Side-chain changes in a minibinder against a DUF4145 domain-containing protein

Target, a DUF4145 domain-containing protein: MLVKAKYSDWGNAYVNVSVTDICPNCGRGIEPIVKDTSFYKDDSSHILFLTLFCNACKHAWVDSFDYDSDYASAWPKHWHQYREIPTDLPKELQSLSAQGTRTYIQAIQAEIDGYDTLVGIGLRKALEFFLKDFLILTNPDNKEDIQEKQLGKVITNYIQEPSLLSLARATTWLGNDETHYVRKHTDQDLQDLKKFLKATIRFLEYQLTIIDAHEFVNRPKKS

Starting binder: DEEKEKLKEELMKEFEELKEKYKELLKEINEEPSEELVADAFFVGEDIKEVYQEAYKNGLELTEEEKKAFFELYFEIRKVVREGLEKLKQ

Computed backbone of the complex, before any changes:
Amino acid sequence: MLVKAKYSDWGNAYVNVSVTDICPNCGRGIEPIVKDTSFYKDDSSHILFLTLFCNACKHAWVDSFDYDSDYASAWPKHWHQYREIPTDLPKELQSLSAQGTRTYIQAIQAEIDGYDTLVGIGLRKALEFFLKDFLILTNPDNKEDIQEKQLGKVITNYIQEPSLLSLARATTWLGNDETHYVRKHTDQDLQDLKKFLKATIRFLEYQLTIIDAHEFVNRPKKS
Amino acid sequence: DEEKEKLKEELMKEFEELKEKYKELLKEINEEPSEELVADAFFVGEDIKEVYQEAYKNGLELTEEEKKAFFELYFEIRKVVREGLEKLKQ
Repeated sequence: MLVKAKYSDWGNAYVNVSVTDICPNCGRGIEPIVKDTSFYKDDSSHILFLTLFCNACKHAWVDSFDYDSDYASAWPKHWHQYREIPTDLPKELQSLSAQGTRTYIQAIQAEIDGYDTLVGIGLRKALEFFLKDFLILTNPDNKEDIQEKQLGKVITNYIQEPSLLSLARATTWLGNDETHYVRKHTDQDLQDLKKFLKATIRFLEYQLTIIDAHEFVNRPKKS
Repeated sequence: DEEKEKLKEELMKEFEELKEKYKELLKEINEEPSEELVADAFFVGEDIKEVYQEAYKNGLELTEEEKKAFFELYFEIRKVVREGLEKLKQ
């Protein structure tokens, strides 16, 4: 879909830019509502911004474009690509850890932007939020201690289940530069991190289901 | 209306807090960059973008000066991230 974007304060200085017709939040085919067109220009950069809105899910987002005066055109800084995010993240975990969910989505954004080094770090940070928020749920009297301690110590002090302990350590190991002075960020390392993180997420979902089942069998007769 | 003005004040407060967090990160990056510090800066930048987007999700209007402040900080952060990653590759 073509939208007119302002590229200069001079007169009616607009250029057509191609914007997605798929909402990046809900995945519906839409005609985005243009809430704003603006630009930033300095000696080395000329960037156009469109603030877009999906009337279906009430999501707002910004698309940015590099303006090229030689071609009188503007190109996306990166292709905005819809993914059903988070597709591999259970809703129970999303409800438990809003900040873990937010960080997970930002790590995916880093991957879309081509910052492979940041993807691994972002996924590890998301894991930290997921694990800490889960451990706070199951150890509410220790909330402040869990929030303040480094993840490695929290894992050691609060995770007793051997499978989760192994997964949490493996995921932390692969994502933590502080443990490895000379570190390679290879495609295989990221694949292993993703593999162990997915397994950890599924295990946490399983544990949340057990908690729900325990609450179900112990519920008061009136709701 | 009154509810929108209160929300805008809350979002601008969050923006100022993120700006201060970035300033602290920039000091640490300048002393000794690391992949962790550069990643933290990237996520602060994404949080700033989220604050801007939240304003429009709620039908708020930002002044030209407010929009400029958001975008200038966002792009400063993205430059710091790019430069930091390039330096760390060497």

All structures and binding effects were predicted by computation rather than measured.

Trial 1. Given F42Y+E46R, the model expected weaker binding than for the starting binder, which remained the baseline. In binder helix 2, F42 had rested against target A110, Y115 and L118. Tyrosine kept these contacts and added hydrogen bonds to target D113 and the A110 backbone. Binder R46 stayed against target Q106 and also reached Q109. The added contacts did not explain the loss, though burying a hydroxyl or reversing a charge may have carried a cost.

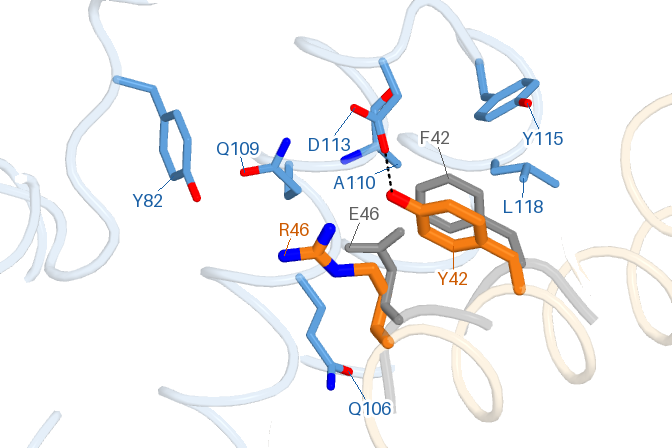
F42Y+E46R near target Q106, A110, D113 and Y115, with old side chains gray, new ones orange and target residues blue. Throughout, dashed lines are the polar contacts of just the one model drawn; the text counts only contacts that most of the models share.

Trial 2. When the binder underwent D47Y, the complex was predicted to form about as readily, and the baseline stood. In helix 2, D47 had made a salt bridge with target R102 and a hydrogen bond to target Q106. Tyrosine gave up both, but lay against R102 and hydrogen-bonded to it, which may have compensated.

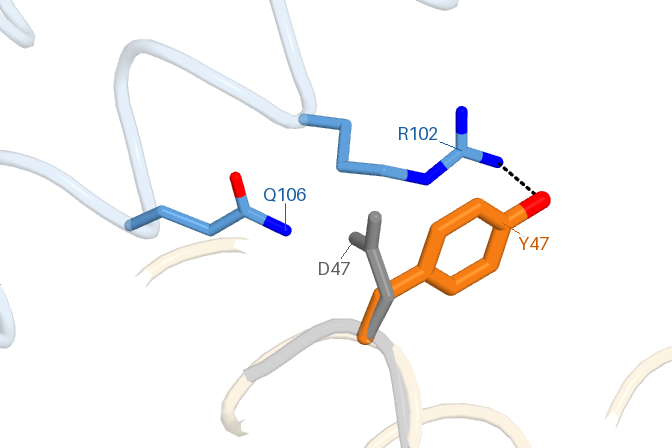
D47Y beside target R102 and Q106, with the old binder laid onto the new pose.

Trial 3. Tried D40V+F43L; binding dropped, per the model. Valine removed the salt bridge from binder D40, in helix 2, to target K125. Binder F43 had covered target Q106, G122 and K125, and leucine no longer reached G122. The pose shifted, and binder E46 gained a salt bridge with target R83. Either the lost charge or the lost flat ring, well suited to lying over a glycine, could have been responsible.

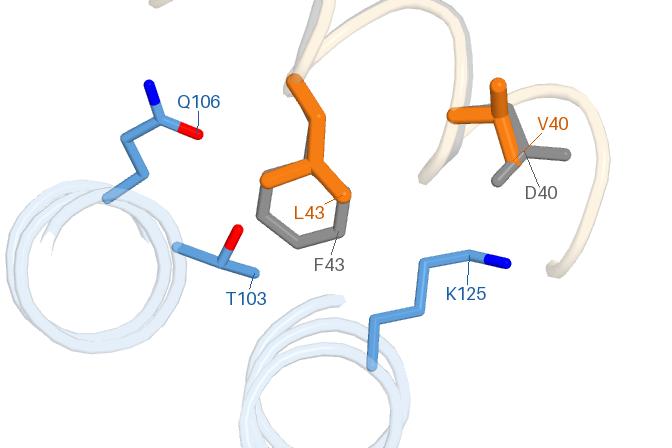
D40V+F43L near target T103, Q106 and K125, with the old binder laid onto the new pose.

Trial 4. The predicted grip of the A39F+K79R variant loosened. The small A39 in binder helix 2 had touched target I121, whereas phenylalanine also met T103, L118, G122 and K125. In helix 3, R79 gained contact with target I22. The pose shifted, with binder F43 leaving target G122 and K125 and binder D47 losing its hydrogen bond to target Q106. The new ring may have crowded F43 out of its place.

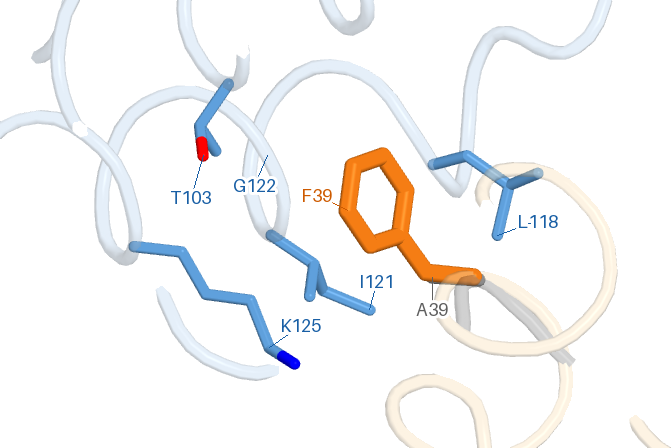
A39F among target T103, L118, I121, G122 and K125, with the old binder laid onto the new pose.

Trial 5. Mutant V38R+K57M; predicted binding diminished. Binder V38 had only grazed target L118, and arginine found no stable partner. Farther along helix 2, K57 had brushed target K58 and A60, while methionine settled against H59 and A60. A charge near the hydrophobic L118 may have been unfavorable, but the contacts gave no clear cause.

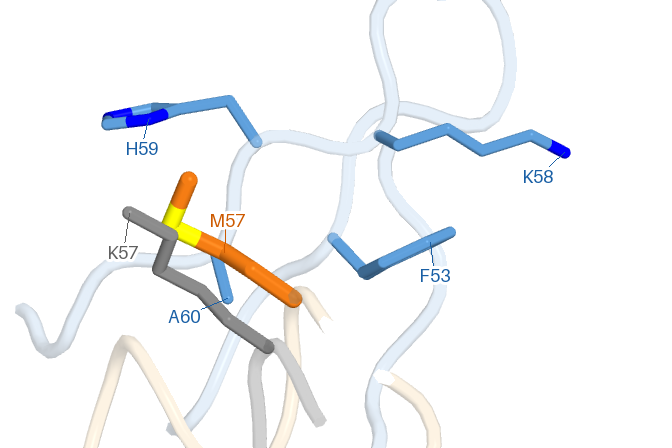
K57M near target F53, K58, H59 and A60.

Trial 6. With E46Q+E50W made in this binder, computed binding went down. Both helix 2 positions kept their partners, 46 against target Q106 and 50 against target R102. Tryptophan can stack well on arginine, but the pair of changes removed negative charge near R102, which may have outweighed that benefit.

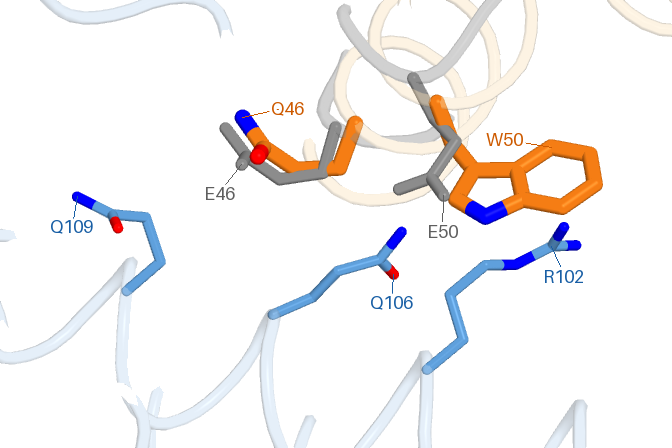
E46Q+E50W beside target R102, Q106 and Q109.

Trial 7. Given Q53R, the model expected essentially unaltered binding. Q53, in binder helix 2, had touched target W61 and hydrogen-bonded to the V62 backbone, whereas arginine held no lasting contact. The pose shifted, bringing binder K49 to target W79, binder F71 to target W75, and binder E64 near the like-charged target D68. Gains and losses seemed to cancel, and the change was not kept.

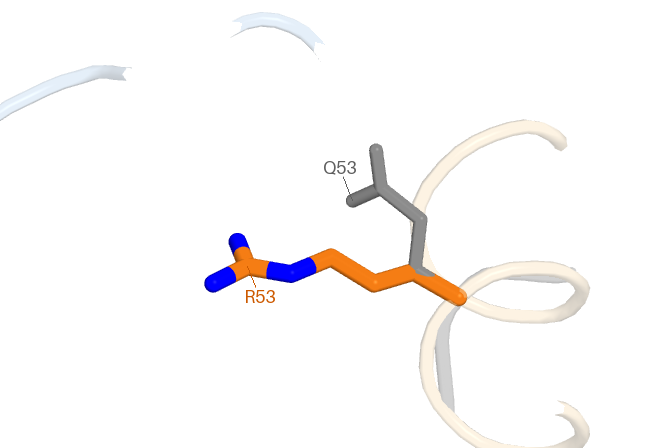
Q53R with the old binder laid onto the new pose and no target residue close enough to draw.

Trial 8. When the binder underwent F42T+F71M, the complex was predicted to form far less readily. The model could not place the variant reliably, so its contacts were unknown. In the baseline, binder F42 met target A110, Y115 and L118, and F71 in helix 3 met target F49 and V62. Taking an aromatic ring from both helices plausibly removed too much hydrophobic anchoring.

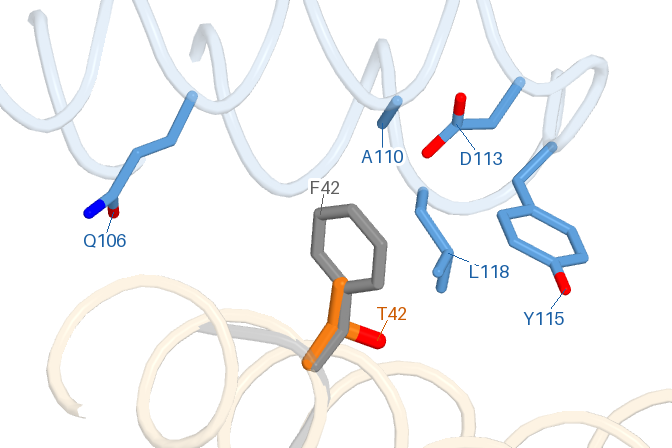
F42T near target A110, Y115 and L118, with the variant laid onto the earlier design's pose.

Trial 9. Tried D40E+F42W; binding fell in the model. Binder W42 retained the phenylalanine's partners and added target Q109. Binder E40, despite keeping its charge, lost the salt bridge to target K125, as did binder E36. The longer acid may have fitted poorly, or the larger ring may have nudged helix 2 away from the lysine.

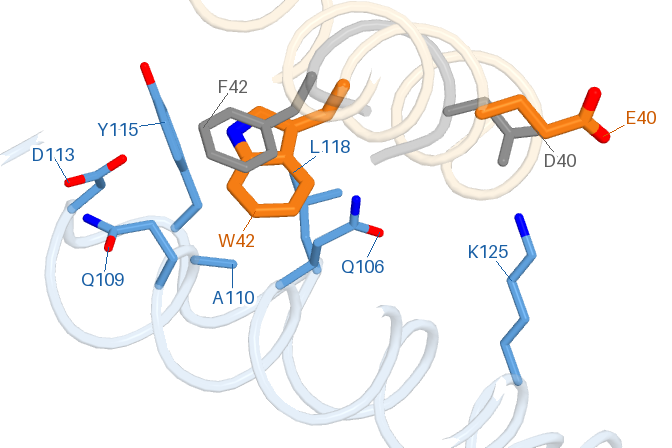
D40E+F42W near target Q109, A110, Y115, L118 and K125.

Trial 10. The modelled grip of the E46D variant loosened, leaving the starting binder as the baseline. Aspartate touched target Q106 just as glutamate had, so the contacts did not explain the result. Since the charge was unchanged, side-chain reach or aspartate's lower tendency to form a helix may have mattered.

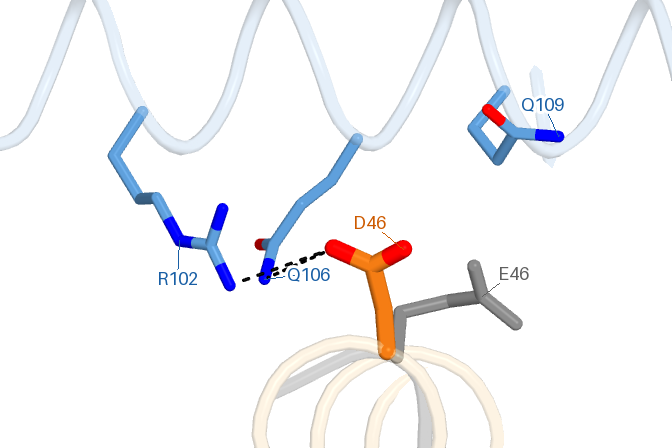
E46D beside target R102, Q106 and Q109.

Trial 11. Mutant Q53V+E64F; predicted binding was enhanced, and this became the baseline. E64 in binder helix 3 had lacked a steady partner, while phenylalanine nestled against target Y71, S73 and W75. Binder position 53 lost its contacts with target W61 and V62, and valine only skimmed H78 and W79. In the shifted pose, binder K49 met target W79, and binder K67 lay along target W75 and formed a salt bridge with D68. An aromatic ring probably suited this aromatic patch better than an acid, although neither change was tested alone.

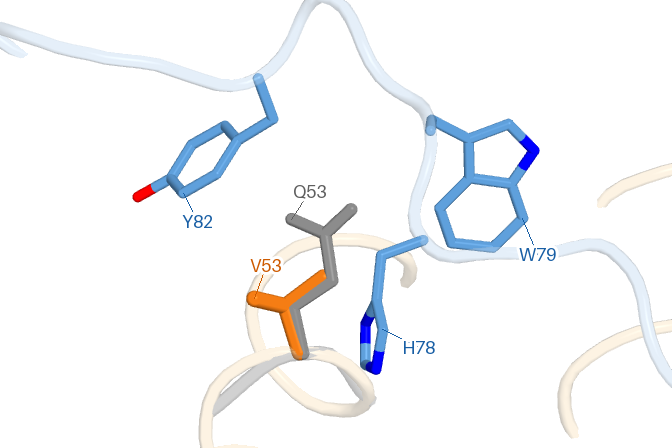
Q53V near target H78, W79 and Y82, with the old binder laid onto the new pose.

Trial 12. With E35M+D47L made in the new baseline, predicted binding went down sharply. In binder helix 2, M35 kept the contact with target T117 and added I121. Binder L47 still touched target R102, but could form neither the salt bridge to it nor the hydrogen bond to Q106. Binder K67 also lost its salt bridge with target D68. As tyrosine had been tolerated at 47, losing hydrogen bonding there seemed a likelier problem than losing charge, though E35M may have contributed.

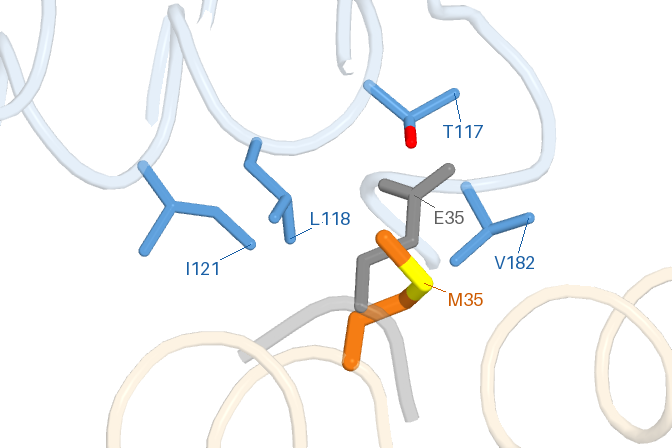
E35M near target T117, L118, I121 and V182.

Trial 13. Given V81Y, the model expected greatly diminished binding. V81 in binder helix 3 had sat against target Y115, and the tyrosine variant yielded no trustworthy arrangement of the complex. A likely reading was that the space beside Y115 could hold a compact side chain but not a large ring.

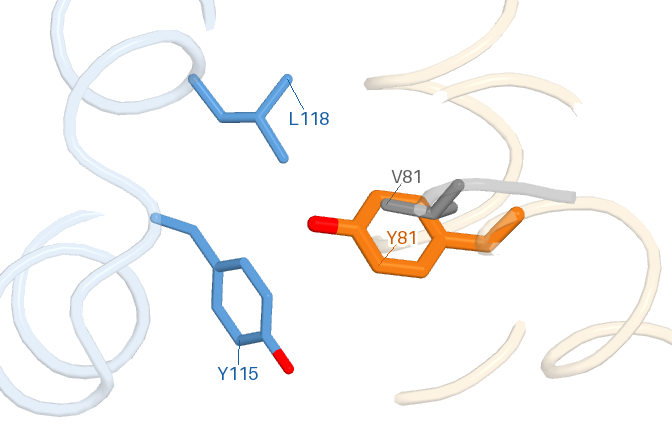
V81Y beside target Y115 and L118.

Trial 14. When the binder underwent F75Y, the complex was expected to form about as readily, and the change was not kept. Either ring, projecting from helix 3, lay against target V19 and T20, while binder F42 picked up target Q109 in the variant. The hydroxyl found no hydrogen-bond partner on the target and was apparently just tolerated.

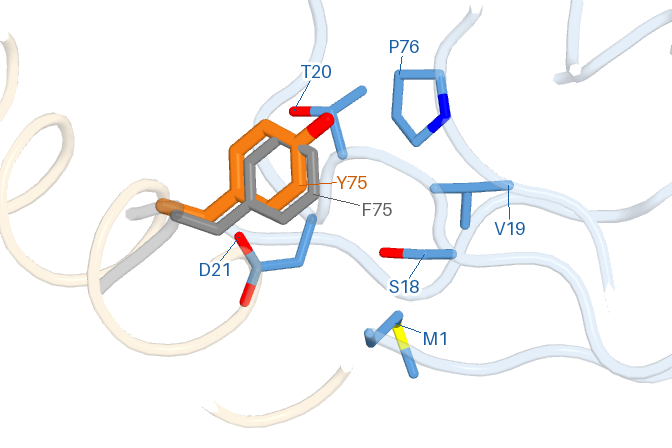
F75Y near target S18, V19, T20, D21 and P76.

Trial 15. Tried V53Q+R82Q; binding rose, per the model, and the variant became the baseline. Binder position 53 returned to glutamine, only lightly touching target H78, W79 and Q81. In helix 3, R82 had leaned on target I22, whereas glutamine met target G27 and hydrogen-bonded to Y115. Binder E50 also gained a hydrogen bond to target Q106. The shorter, neutral amide at 82 may have fitted better, but the reversion could have shared the credit. Valine at 53 was evidently dispensable.

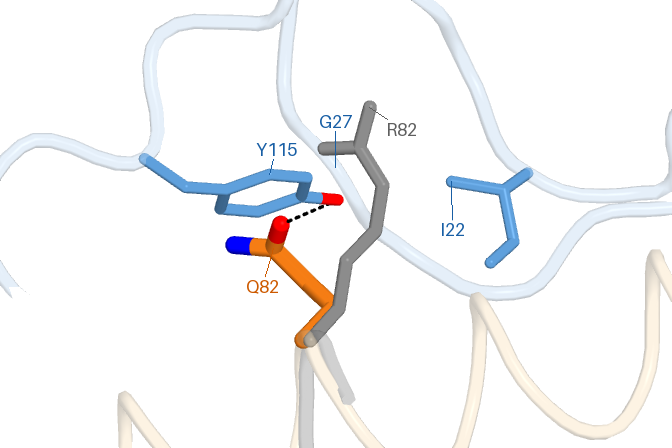
R82Q among target I22, G27 and Y115.

Trial 16. The predicted grip of the K67M+R78M variant loosened greatly. Both changes removed salt bridges from helix 3, between binder K67 and target D68 and between binder R78 and target D113. M67 still lay against target W75 and reached Y71, but M78 scarcely met target Y115. Binder F64 also lost target W75, and binder F75 lost target V19. Long hydrophobic side chains apparently could not replace the charges at one or both sites.

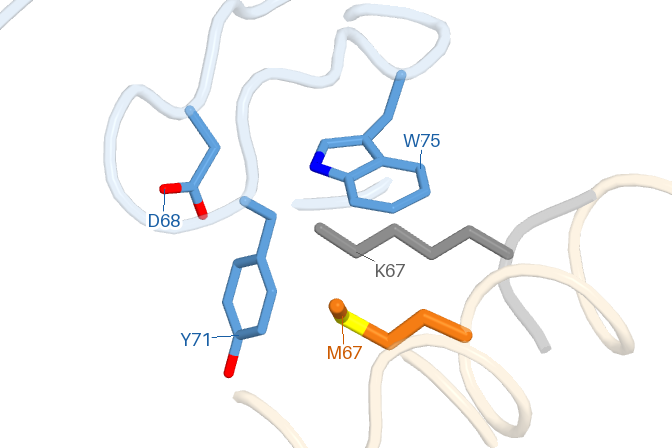
K67M beside target D68, Y71 and W75.

Trial 17. Mutant D47T; modelled binding was enhanced, and the change was kept. Threonine gave up the salt bridge with target R102 but preserved the hydrogen bond to target Q106. Together with the tolerated tyrosine and the poor leucine-containing variant, this suggested that binder position 47 benefited more from hydrogen bonding than from charge. Why threonine surpassed aspartate was not evident from its own contacts.

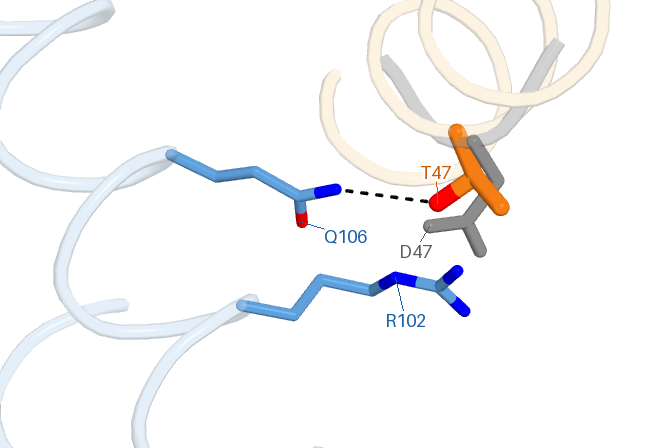
D47T beside target R102 and Q106.

The best design overall carried D47T+E64F+R82Q and was predicted to bind far better than the start, with a confidently modelled interface.

Final binder: DEEKEKLKEELMKEFEELKEKYKELLKEINEEPSEELVADAFFVGETIKEVYQEAYKNGLELTFEEKKAFFELYFEIRKVVQEGLEKLKQ

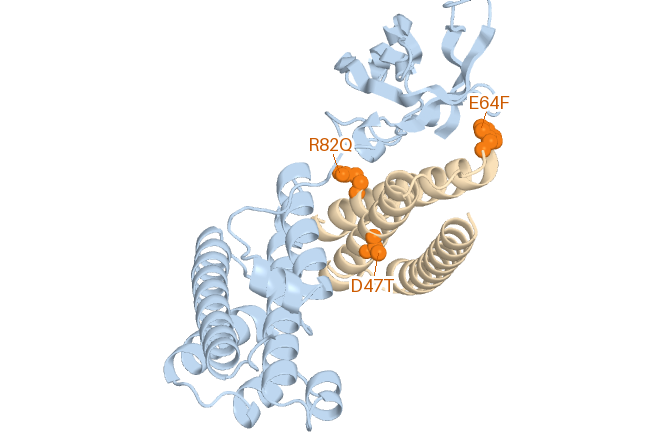
The whole final complex, with the target pale blue, the binder pale orange and the side chains of D47T, E64F and R82Q as orange spheres.

The predictions favored a binder that laid two helices across the target, with hydrophobic anchors flanked by matched polar groups. On helix 2, that meant a small A39 against target I121, phenylalanine at 42 on target A110, Y115 and L118, and phenylalanine at 43 over target G122. Around them, binder D40, E46 and E50 paired with target K125, R83 and R102, respectively, and a small hydrogen-bonding threonine at 47 faced target Q106. Binder K49, Y52 and Q53 gathered around target W79.

On helix 3, the predictions favored aromatic rings at 64 and 71 around target W75, and either phenylalanine or tyrosine at 75 against target V19 and T20. They also favored positive charges at 67 and 78 for target D68 and D113, with a compact valine at 81 and a hydrogen-bonding glutamine at 82 beside target Y115.

The clearest things to avoid, each tested alone, were a bulky ring at binder position 81 and a shortened acid at 46. Paired changes argued, less specifically, against enlarging A39, replacing the phenylalanines at 42, 43 and 71, making 47 purely hydrophobic, or giving up the salt bridges at 40, 67 and 78. Extra contacts at a changed residue often failed to improve predicted binding, particularly when established contacts were lost elsewhere.